# Side-chain replacements in an antibody Fv directed at a Salibacterium intracellular proteinase inhibitor

The site on the Salibacterium intracellular proteinase inhibitor posed a mixed chemical problem. Isoleucine, tyrosine and methionine side chains lay among acidic loops, so a binder had to cover nonpolar surface without burying carboxylates or backbone polar groups unpaired.

Target: MKSETYIISLCMGLLIAGCSNETENIQERKTSSVEASDFSLEVSAPATVEAGESMQVQAVLTYRGNEDIDLYHGEPIVRMSYSGEEGANEYNDIGIQSTLQPGGKMKAKKTFDVKKSGTQHVSASTTSLKVDGEYIEGKGKEEAVTDDMGEIPKNAAQSELVVDPIEIETK

Starting Fv: VH: QVQLKQSGPGLVQPSQSLSITCTVSGFSLSNFAIHWVRQSPGKGLEWLGVIGSEGTSYYNTPFTSRLSINKDNSKSQVFFKMNSLQSNDTAIYYCARGIFFLDEGKGYWGQGTLVTVSA VL: DILLTQSPVILSVSPGERVSFSCRASQSVEFFLHWYQQRTNGSPRLLIKYAVLLDDGIPSRFSGSGSGTDFTLSINSVESEDIADYYCQQQMFYPVTFGAGTKLELK

Predicted starting complex, target first:
């Protein structure tokens, strides 16, 4: 059973989040993050994983706006994939309405079985996001829809927050 | 190659429980949602609920008190259970693989399970 | 719940004719509307996803159009294998809902 938790390094000089220094630990985690509109998405995964073990990818979407909002999103709100596993994540295609207050967080996690050794990647993105009935301006999503789908599919795809892939080493 | 195969009883007595197992192949349940839909002459196609890739289930409101959907990813099986059946629950019950929310996906449905609740 | 109204209830056509199926939503579902074909004794078969995209393996004589509240499925030259019931389905709002269907039959 893996019991490792996030390592929070203390750095002199106040309020340094995510600071890592020369602490000994069994498992380090890498993060990747993106900010767009009033949202930030932070994704973390173990930096190294032994083949035959499992790894847990974790994501937190934080709303940083000033007013309560109604958020329309898919479930789970963050889609995760791992380059060592074939197939795409699929969300259940149900839209969920959630009310978020300033500072509200939406969390997601997924566990992958690691079978391949070598350098692998973890990818993650939110679903399409609407705030109070309108798609937000996201980041990191390449336009993937054609002209024959019209403007709405493009706006939906462009409302996703997509982190840069996390490189992990599997042994 | 992708298949959803359903099992379960065809004739059910009033007030009994219905259990249907949907066994999938050609894809991983850890990556796809599975929906349940029934079809009857009186109500047509009616969505009952879904179990997501991470194992969370959502139910249509009329069924929340008597429907449960669970799964075992390692066995590639989804378990549908509905309690307290009455004659108006007579229908063909389907499991179906979900379509990605705005992503590519291909629709796949089970063969259906005819459930008759005797009056 | 979102009501999907399909019309007409029955379409009677000759082989080779163009036919159109209508689906109207009680409020905007944007492009989150799908079309299904169901032959006698068969399971529903996805034809069109997101209003306009053919599912993999669906013949090009099928097409979809519309967005918001008004949607159309078309067959540009009906073949005998197209005799079936056709349903629209929305997935923008919980719960997922279906139309009552349109039956296509040959004259």
């Amino acid at each position: 059973m893996k019991s490792e938790t996030y390592i929070i390094s203390l750095c002199m000089g106040l309020l340094i989040a995510g600071c890592s220094n020369e602490t000994e630990n069994i498992q380090e985690r890498k993060t990747s993050s993106v900010e767009a509109s009033d949202f930030s998405l932070e994704v973390s995964a173990p930096a190294t994983v032994e083949a035959g073990e499992s790894m847990q990818v974790q994501a937190v979407l934080t709303y940083r706006g000033n007013e309560d909002i109604d958020l329309y999103h898919g479930e789970p709100i963050v889609r995760m994939s791992y380059s060592g596993e074939e197939g795409a994540n699929e969300y259940n295609d149900i839209g969920i309405q959630s009310t978020l207050q300033p500072g509200g967080k939406m969390k997601a996690k997924k566990t992958f079985d690691v079978k391949k050794s070598g350098t692998q990647h973890v990818s993650a993105s939110t679903t399409s996001l609407k705030v109070d009935g309108e798609y937000i301006e996201g980041k990191g999503k390449e336009e993937a829809v054609t002209d024959d789908m019209g403007e709405i599919p493009k706006n939906a795809a462009q409302s996703e927050l997509v982190v840069d892939p996390i490189e992990i080493e599997t042994k | 190659q992708v298949q959803l195969k359903q099992s379960g009883p065809g004739l059910v007595q009033p007030s009994q429980s219905l259990s249907i197992t949907c066994t999938v192949s050609g894809f991983s349940l850890s990556n796809f949602a599975i929906h349940w839909v029934r079809q009857s002459p009186g109500k047509g196609l009616e969505w009952l609920g879904v179990i997501g890739s991470e194992g969370t289930s959502y139910y249509n409101t009329p069924f929340t008190s008597r429907l449960s959907i669970n799964k075992d990813n390692s066995k590639s099986q989804v378990f549908f259970k509905m309690n307290s059946l009455q004659s108006n629950d007579t229908a063909i019950y389907y499991c179906a693989r979900g379509i990605f929310f705005l992503d590519e996906g291909k629709g796949y449905w089970g063969q259906g399970t005819l459930v008759t609740v005797s009056a | 719940d979102i009501l999907l109204t399909q019309s007409p209830v029955i379409l009677s056509v000759s082989p080779g004719e163009r036919v159109s199926f209508s689906c109207r939503a009680s409020q905007s579902v944007e492009f989150f509307l799908h079309w299904y074909q169901q032959r006698t004794n068969g399971s529903p078969r996805l034809l069109i996803k997101y209003a306009v995209l053919l599912d993999d393996g669906i013949p090009s004589r099928f097409s979809g159009s519309g967005s918001g509240t008004d949607f159309t499925l078309s067959i540009n030259s009906v073949e005998s294998e197209d005799i079936a019931d056709y349903y629209c389905q929305q997935q923008m709002f919980y719960p997922v809902t279906f139309g009552a269907g349109t039956k296509l039959e040959l004259k």

Residues were numbered sequentially along each chain, and antibody residues were labelled heavy or light. All structures were computed, and effects on binding were estimated from those models rather than measured. Each candidate was built on and compared with the reference, the best design up to that point.

(1) Light F31W enlarged a CDR-L1 ring that rested against target I152 and P153. The modelled interaction got weaker, and the starting Fv remained the reference. The candidate could not be placed reliably on the target, so a poor fit of the rigid indole was only a conjecture.

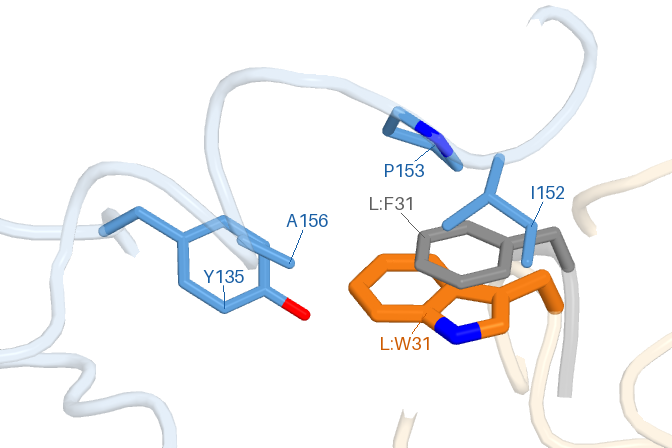
Light F31W near target Y135, I152 and P153, with the old side chain in gray, the new one in orange and target residues in blue. The close-ups each come from a single predicted structure, whose polar contacts are dashed; the description keeps to bonds found in a majority of the models.

(2) Light Y94V replaced a CDR-L3 tyrosine that lay against target I94. This candidate came out ahead in the prediction and became the reference. Valine kept that contact, although heavy F100 lost its contact with target E90. A compact, β-branched side chain probably suited this nonpolar stretch of strand better than a phenol.

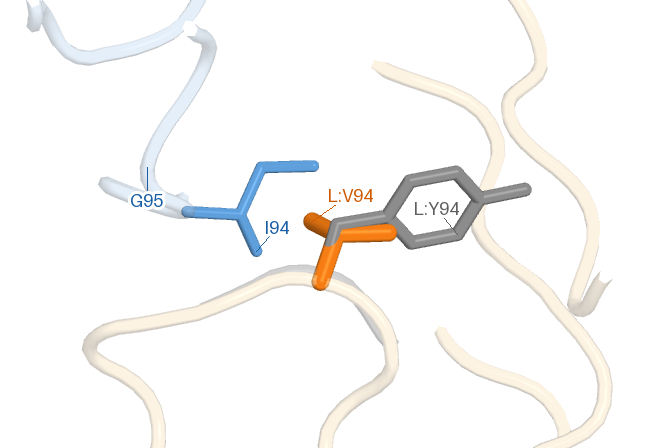
Light Y94V beside target I94 and G95.

(3) Light F93L altered the neighboring residue, which had no consistent target contact. The modelled interaction became stronger, and the replacement was carried forward. Leucine settled against target Y72, and light V94 gained a main-chain hydrogen bond with target G95. Heavy E54 also gained contact with target K110, while heavy N31 lost contact with target N89. The smaller side chain may have let CDR-L3 sit more closely along the target strand.

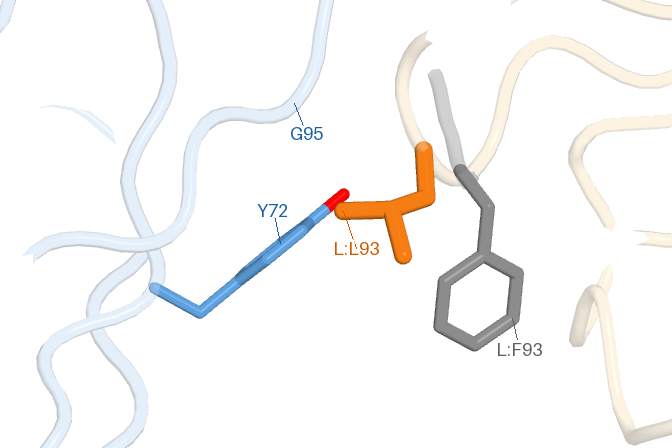
Light F93L beside target Y72 and G95.

(4) Light F31R put a cation in place of the ring, which now contacted target M149, I152 and P153. The prediction was essentially unchanged, and the reference stood. Arginine only grazed target E151, and light E30 lost contact with target I152. Heavy E54 met target P76 and no longer lay near the like-charged target E90. Either these changes offset one another, or the ring had contributed little.

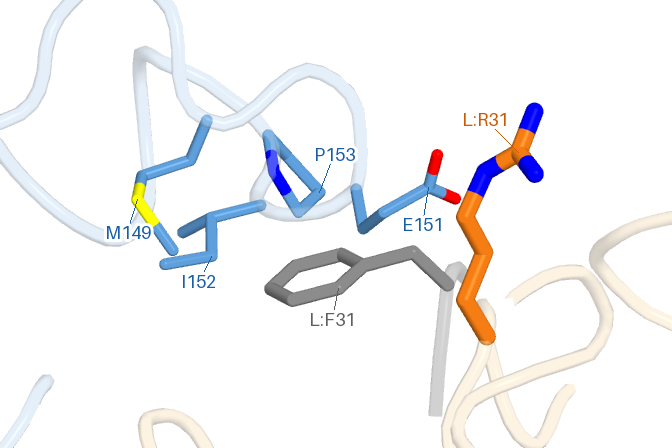
Light F31R near target M149, E151, I152 and P153.

(5) Heavy F32Y added a hydroxyl to a CDR-H1 ring that leaned on target Y91. The candidate finished level in the prediction and was not retained. Tyrosine made only marginal contact with target A88, and its hydroxyl found no evident partner.

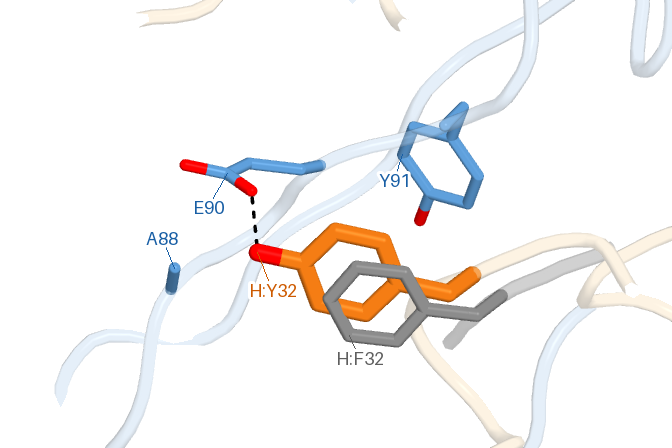
Heavy F32Y near target A88, E90 and Y91.

(6) Heavy S30Y/light L93Q changed a serine whose backbone hydrogen-bonded to target K110 and the leucine adjoining target Y72. The modelled interaction got much weaker, and both replacements were dropped. Tyrosine merely brushed target K110, while glutamine sat loosely by target Y72, G95 and Q97. Loss of the hydrogen bond, the nonpolar contact or both could have been responsible.

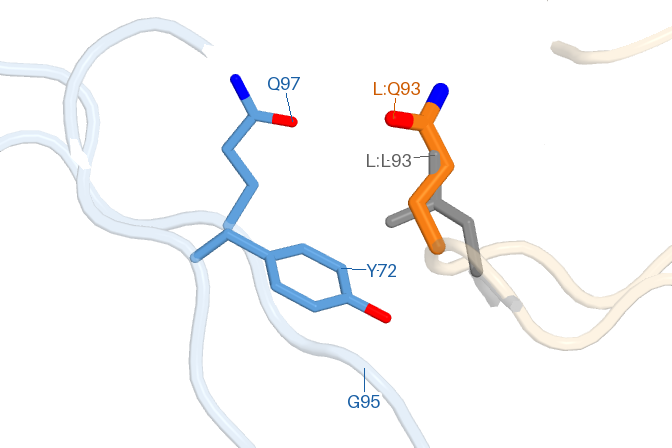
Light L93Q beside target Y72, G95 and Q97.

(7) Light Y50M exchanged a CDR-L2 tyrosine that just reached target M149. Predicted binding held steady, so the reference was kept. Methionine made fuller contact with target M149, and heavy E54 met target P76, but the added nonpolar contact apparently offered no net benefit.

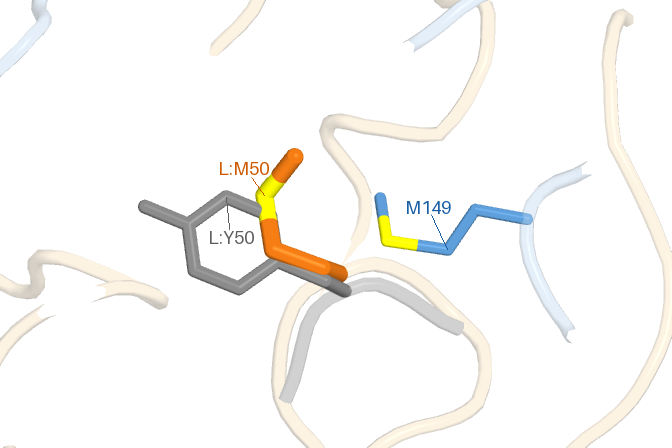
Light Y50M beside target M149.

(8) Heavy Y58D/heavy L102A/light Q91N shortened three interface side chains. The tyrosine had hydrogen-bonded to target E75 and covered target I94 and I96, the leucine had contacted target V145, and the glutamine had hydrogen-bonded to the backbone of target D93. The candidate came out far behind in the prediction and was discarded. No dependable binding geometry emerged. Lost nonpolar surface, a new acid near target E75 and the shorter reach of asparagine were all plausible causes, but could not be separated.

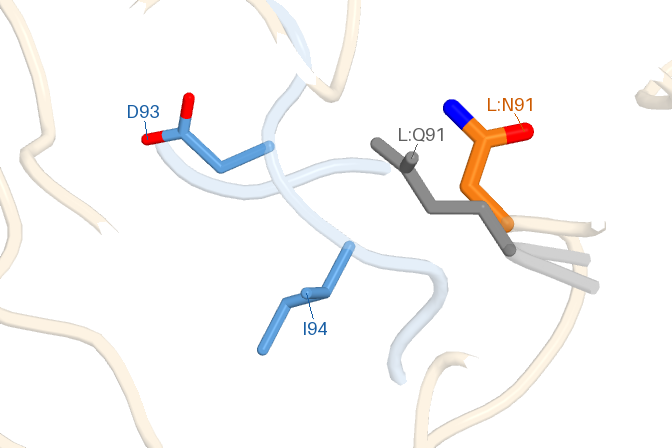
Light Q91N near target D93 and I94.

(9) Heavy I99L/heavy D103N/light V94E involved both CDR3 loops. The isoleucine backbone had hydrogen-bonded to target D93, and the aspartate had no regular partner. The valine had contacted target I94 and I96 while pairing with the backbone of target G95. A much weaker modelled interaction resulted, leaving the reference in place. The Fv shifted, neither new heavy residue held a contact, and glutamate only skimmed target G95 and I96. Heavy H35 also lost its hydrogen bond to target D93. A carboxylate facing isoleucines was a likely liability, although it was not tested alone.

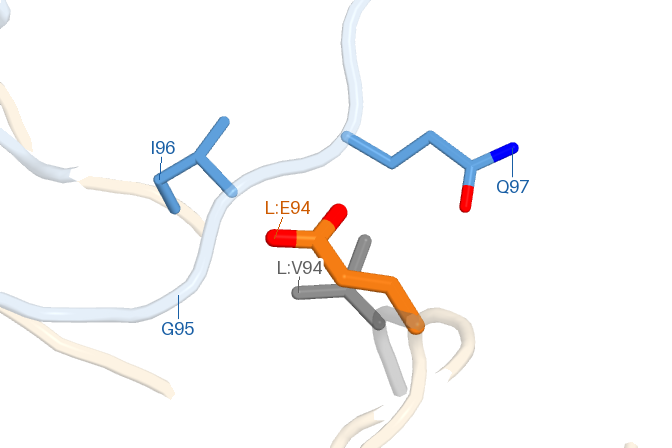
Light V94E near target G95, I96 and Q97, with the previous binder superimposed on the new pose.

(10) Heavy G52A/F101K replaced a CDR-H2 glycine with no persistent contact and a CDR-H3 phenylalanine lying against target M149. The pair came out ahead in the prediction and defined the new reference. Alanine lightly touched target E75 and I94, and lysine preserved the contact with target M149. Heavy N31 gained a main-chain hydrogen bond with target Y91, heavy A33 met target I94, and heavy E54 moved from target K110 to P76. Light E30 and F31 lost contact with target I152 and M149, respectively. Alanine may have steadied its loop, and lysine may have complemented the acidic surroundings, but neither effect was isolated.

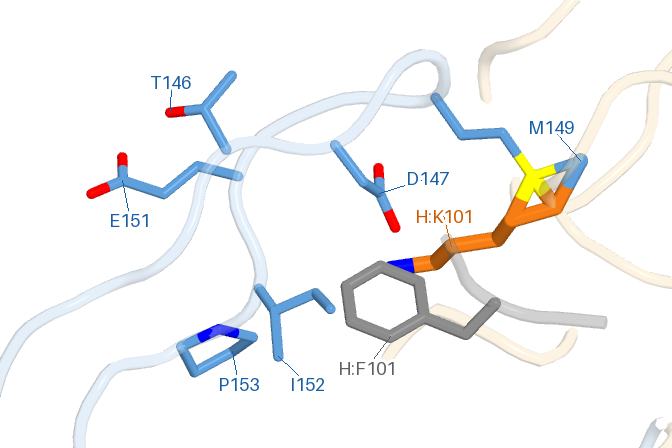
Heavy F101K near target D147, M149, E151 and I152.

(11) Heavy G98D gave a side chain to a CDR-H3 position in slight contact with target D93. The modelled interaction was about as strong as before, and the reference stayed. Aspartate hydrogen-bonded to the backbone of target D93, and heavy A33 and S53 gained hydrogen bonds to target N92. Heavy H35, however, lost its bond to target D93. That loss and the cost of desolvating an acid may have cancelled the gains.

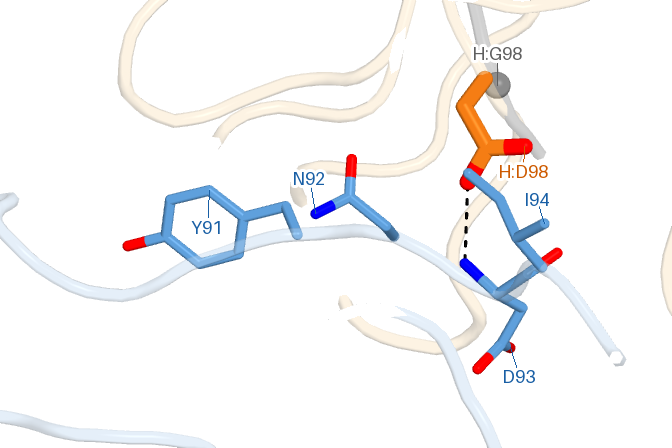
Heavy G98D beside target Y91, N92, D93 and I94.

(12) Heavy N31Q/I99V changed two residues whose backbones hydrogen-bonded to target Y91 and D93, respectively. The prediction showed no appreciable difference, and the pair was set aside. Glutamine kept the main-chain bond and added hydrogen bonds to the backbone of target G87 and N89. Valine scarcely reached target D93, heavy F100 lost contact with target N92 and D93, and heavy E104 left target Y91. Gains in CDR-H1 seemed to be balanced by losses in CDR-H3.

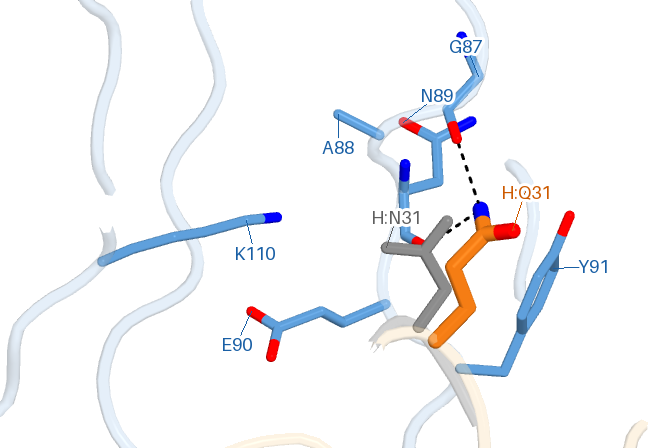
Heavy N31Q near target G87, N89 and Y91.

(13) Heavy F32Y was tried on the current reference, where the phenylalanine still adjoined target Y91. The candidate came out neither ahead nor behind in the prediction and was not kept. Tyrosine held no stable contact, and heavy F100 and E104 parted from target N92 and Y91, respectively. The contacts did not explain why these losses were tolerated.

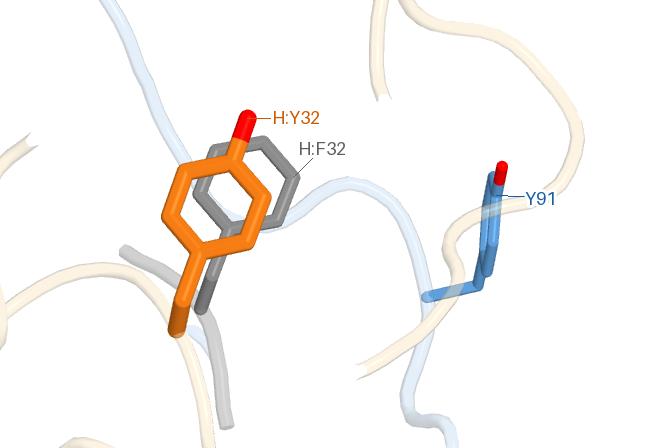
Heavy F32Y beside target Y91.

(14) Heavy E54G/heavy G98D/light F31R replaced a glutamate resting on target P76, the glycine at the edge of target D93, and a phenylalanine that by now had no lasting contact. The modelled interaction got stronger, and all three replacements were retained. Heavy G54 lay just within reach of target E90, heavy D98 hydrogen-bonded to the backbone of target D93, and light R31 had no regular partner. Heavy S53 closed against target E90, and heavy N31 gained contacts with target N89 and Y91, whereas heavy A33 left target I94 and heavy H35 lost its bond to target D93. Heavy G98D alone had been neutral, as had light F31R on an earlier reference. Removing an acid near target E90 was therefore a reasonable explanation, though a joint effect remained possible.

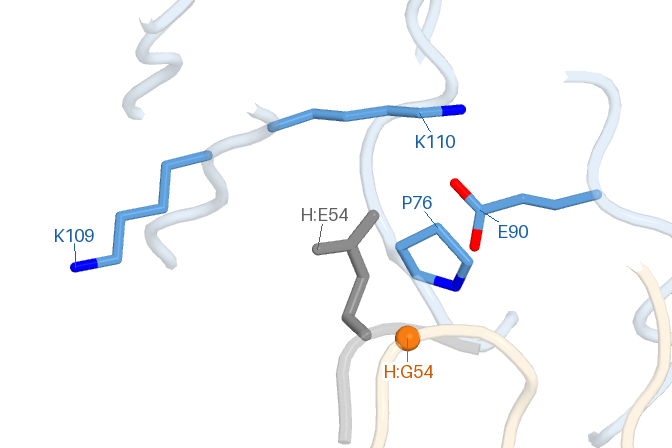
Heavy E54G near target P76, E90, K109 and K110.

Candidate 14 was the best design overall and came out far ahead of the starting Fv in the prediction, with a confidently modelled interface. It carried heavy G52A/E54G/G98D/F101K and light F31R/F93L/Y94V.

Final Fv: VH: QVQLKQSGPGLVQPSQSLSITCTVSGFSLSNFAIHWVRQSPGKGLEWLGVIASGGTSYYNTPFTSRLSINKDNSKSQVFFKMNSLQSNDTAIYYCARDIFKLDEGKGYWGQGTLVTVSA VL: DILLTQSPVILSVSPGERVSFSCRASQSVERFLHWYQQRTNGSPRLLIKYAVLLDDGIPSRFSGSGSGTDFTLSINSVESEDIADYYCQQQMLVPVTFGAGTKLELK

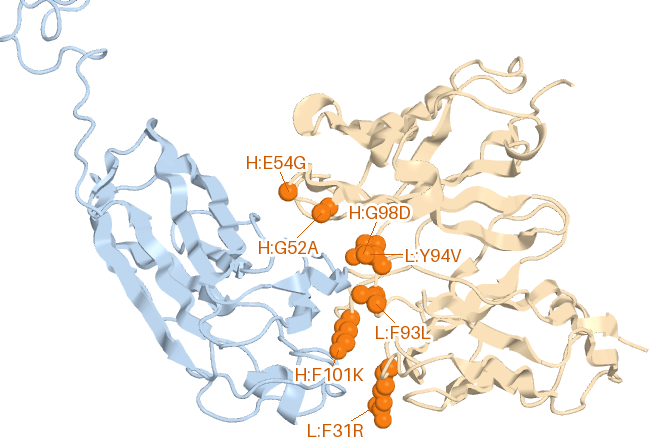
The final complex, with the target in pale blue, the binder in pale orange and side chains that differ from the start as orange spheres.

The predictions most clearly favored compact aliphatic side chains in CDR-L3: leucine at light 93 against target Y72, I96 and Q97, and valine at light 94 beside target I96, its backbone paired with target G95. Heavy V50 and Y58 extended this nonpolar cover, with the tyrosine also hydrogen-bonding to target E75. The target loop from G87 to D93 was met by hydrogen-bonding groups at heavy N31, S53 and D98 and light Y50 and Q91, flanked by rings at heavy F32, heavy F100 and light F32. Complementary charges paired heavy K101 with target D147 and light E30 with target K130. Lysine at heavy 101 and small residues at heavy 52 and 54 were favored, though tested only in combinations.

The predictions disfavored tryptophan at light 31. They also disfavored combinations that put polar or acidic side chains at light 93 or 94, or that shortened heavy Y58, heavy L102 and light Q91 together. Extra hydrogen bonds did not by themselves ensure stronger predicted binding, particularly where existing contacts were given up in exchange.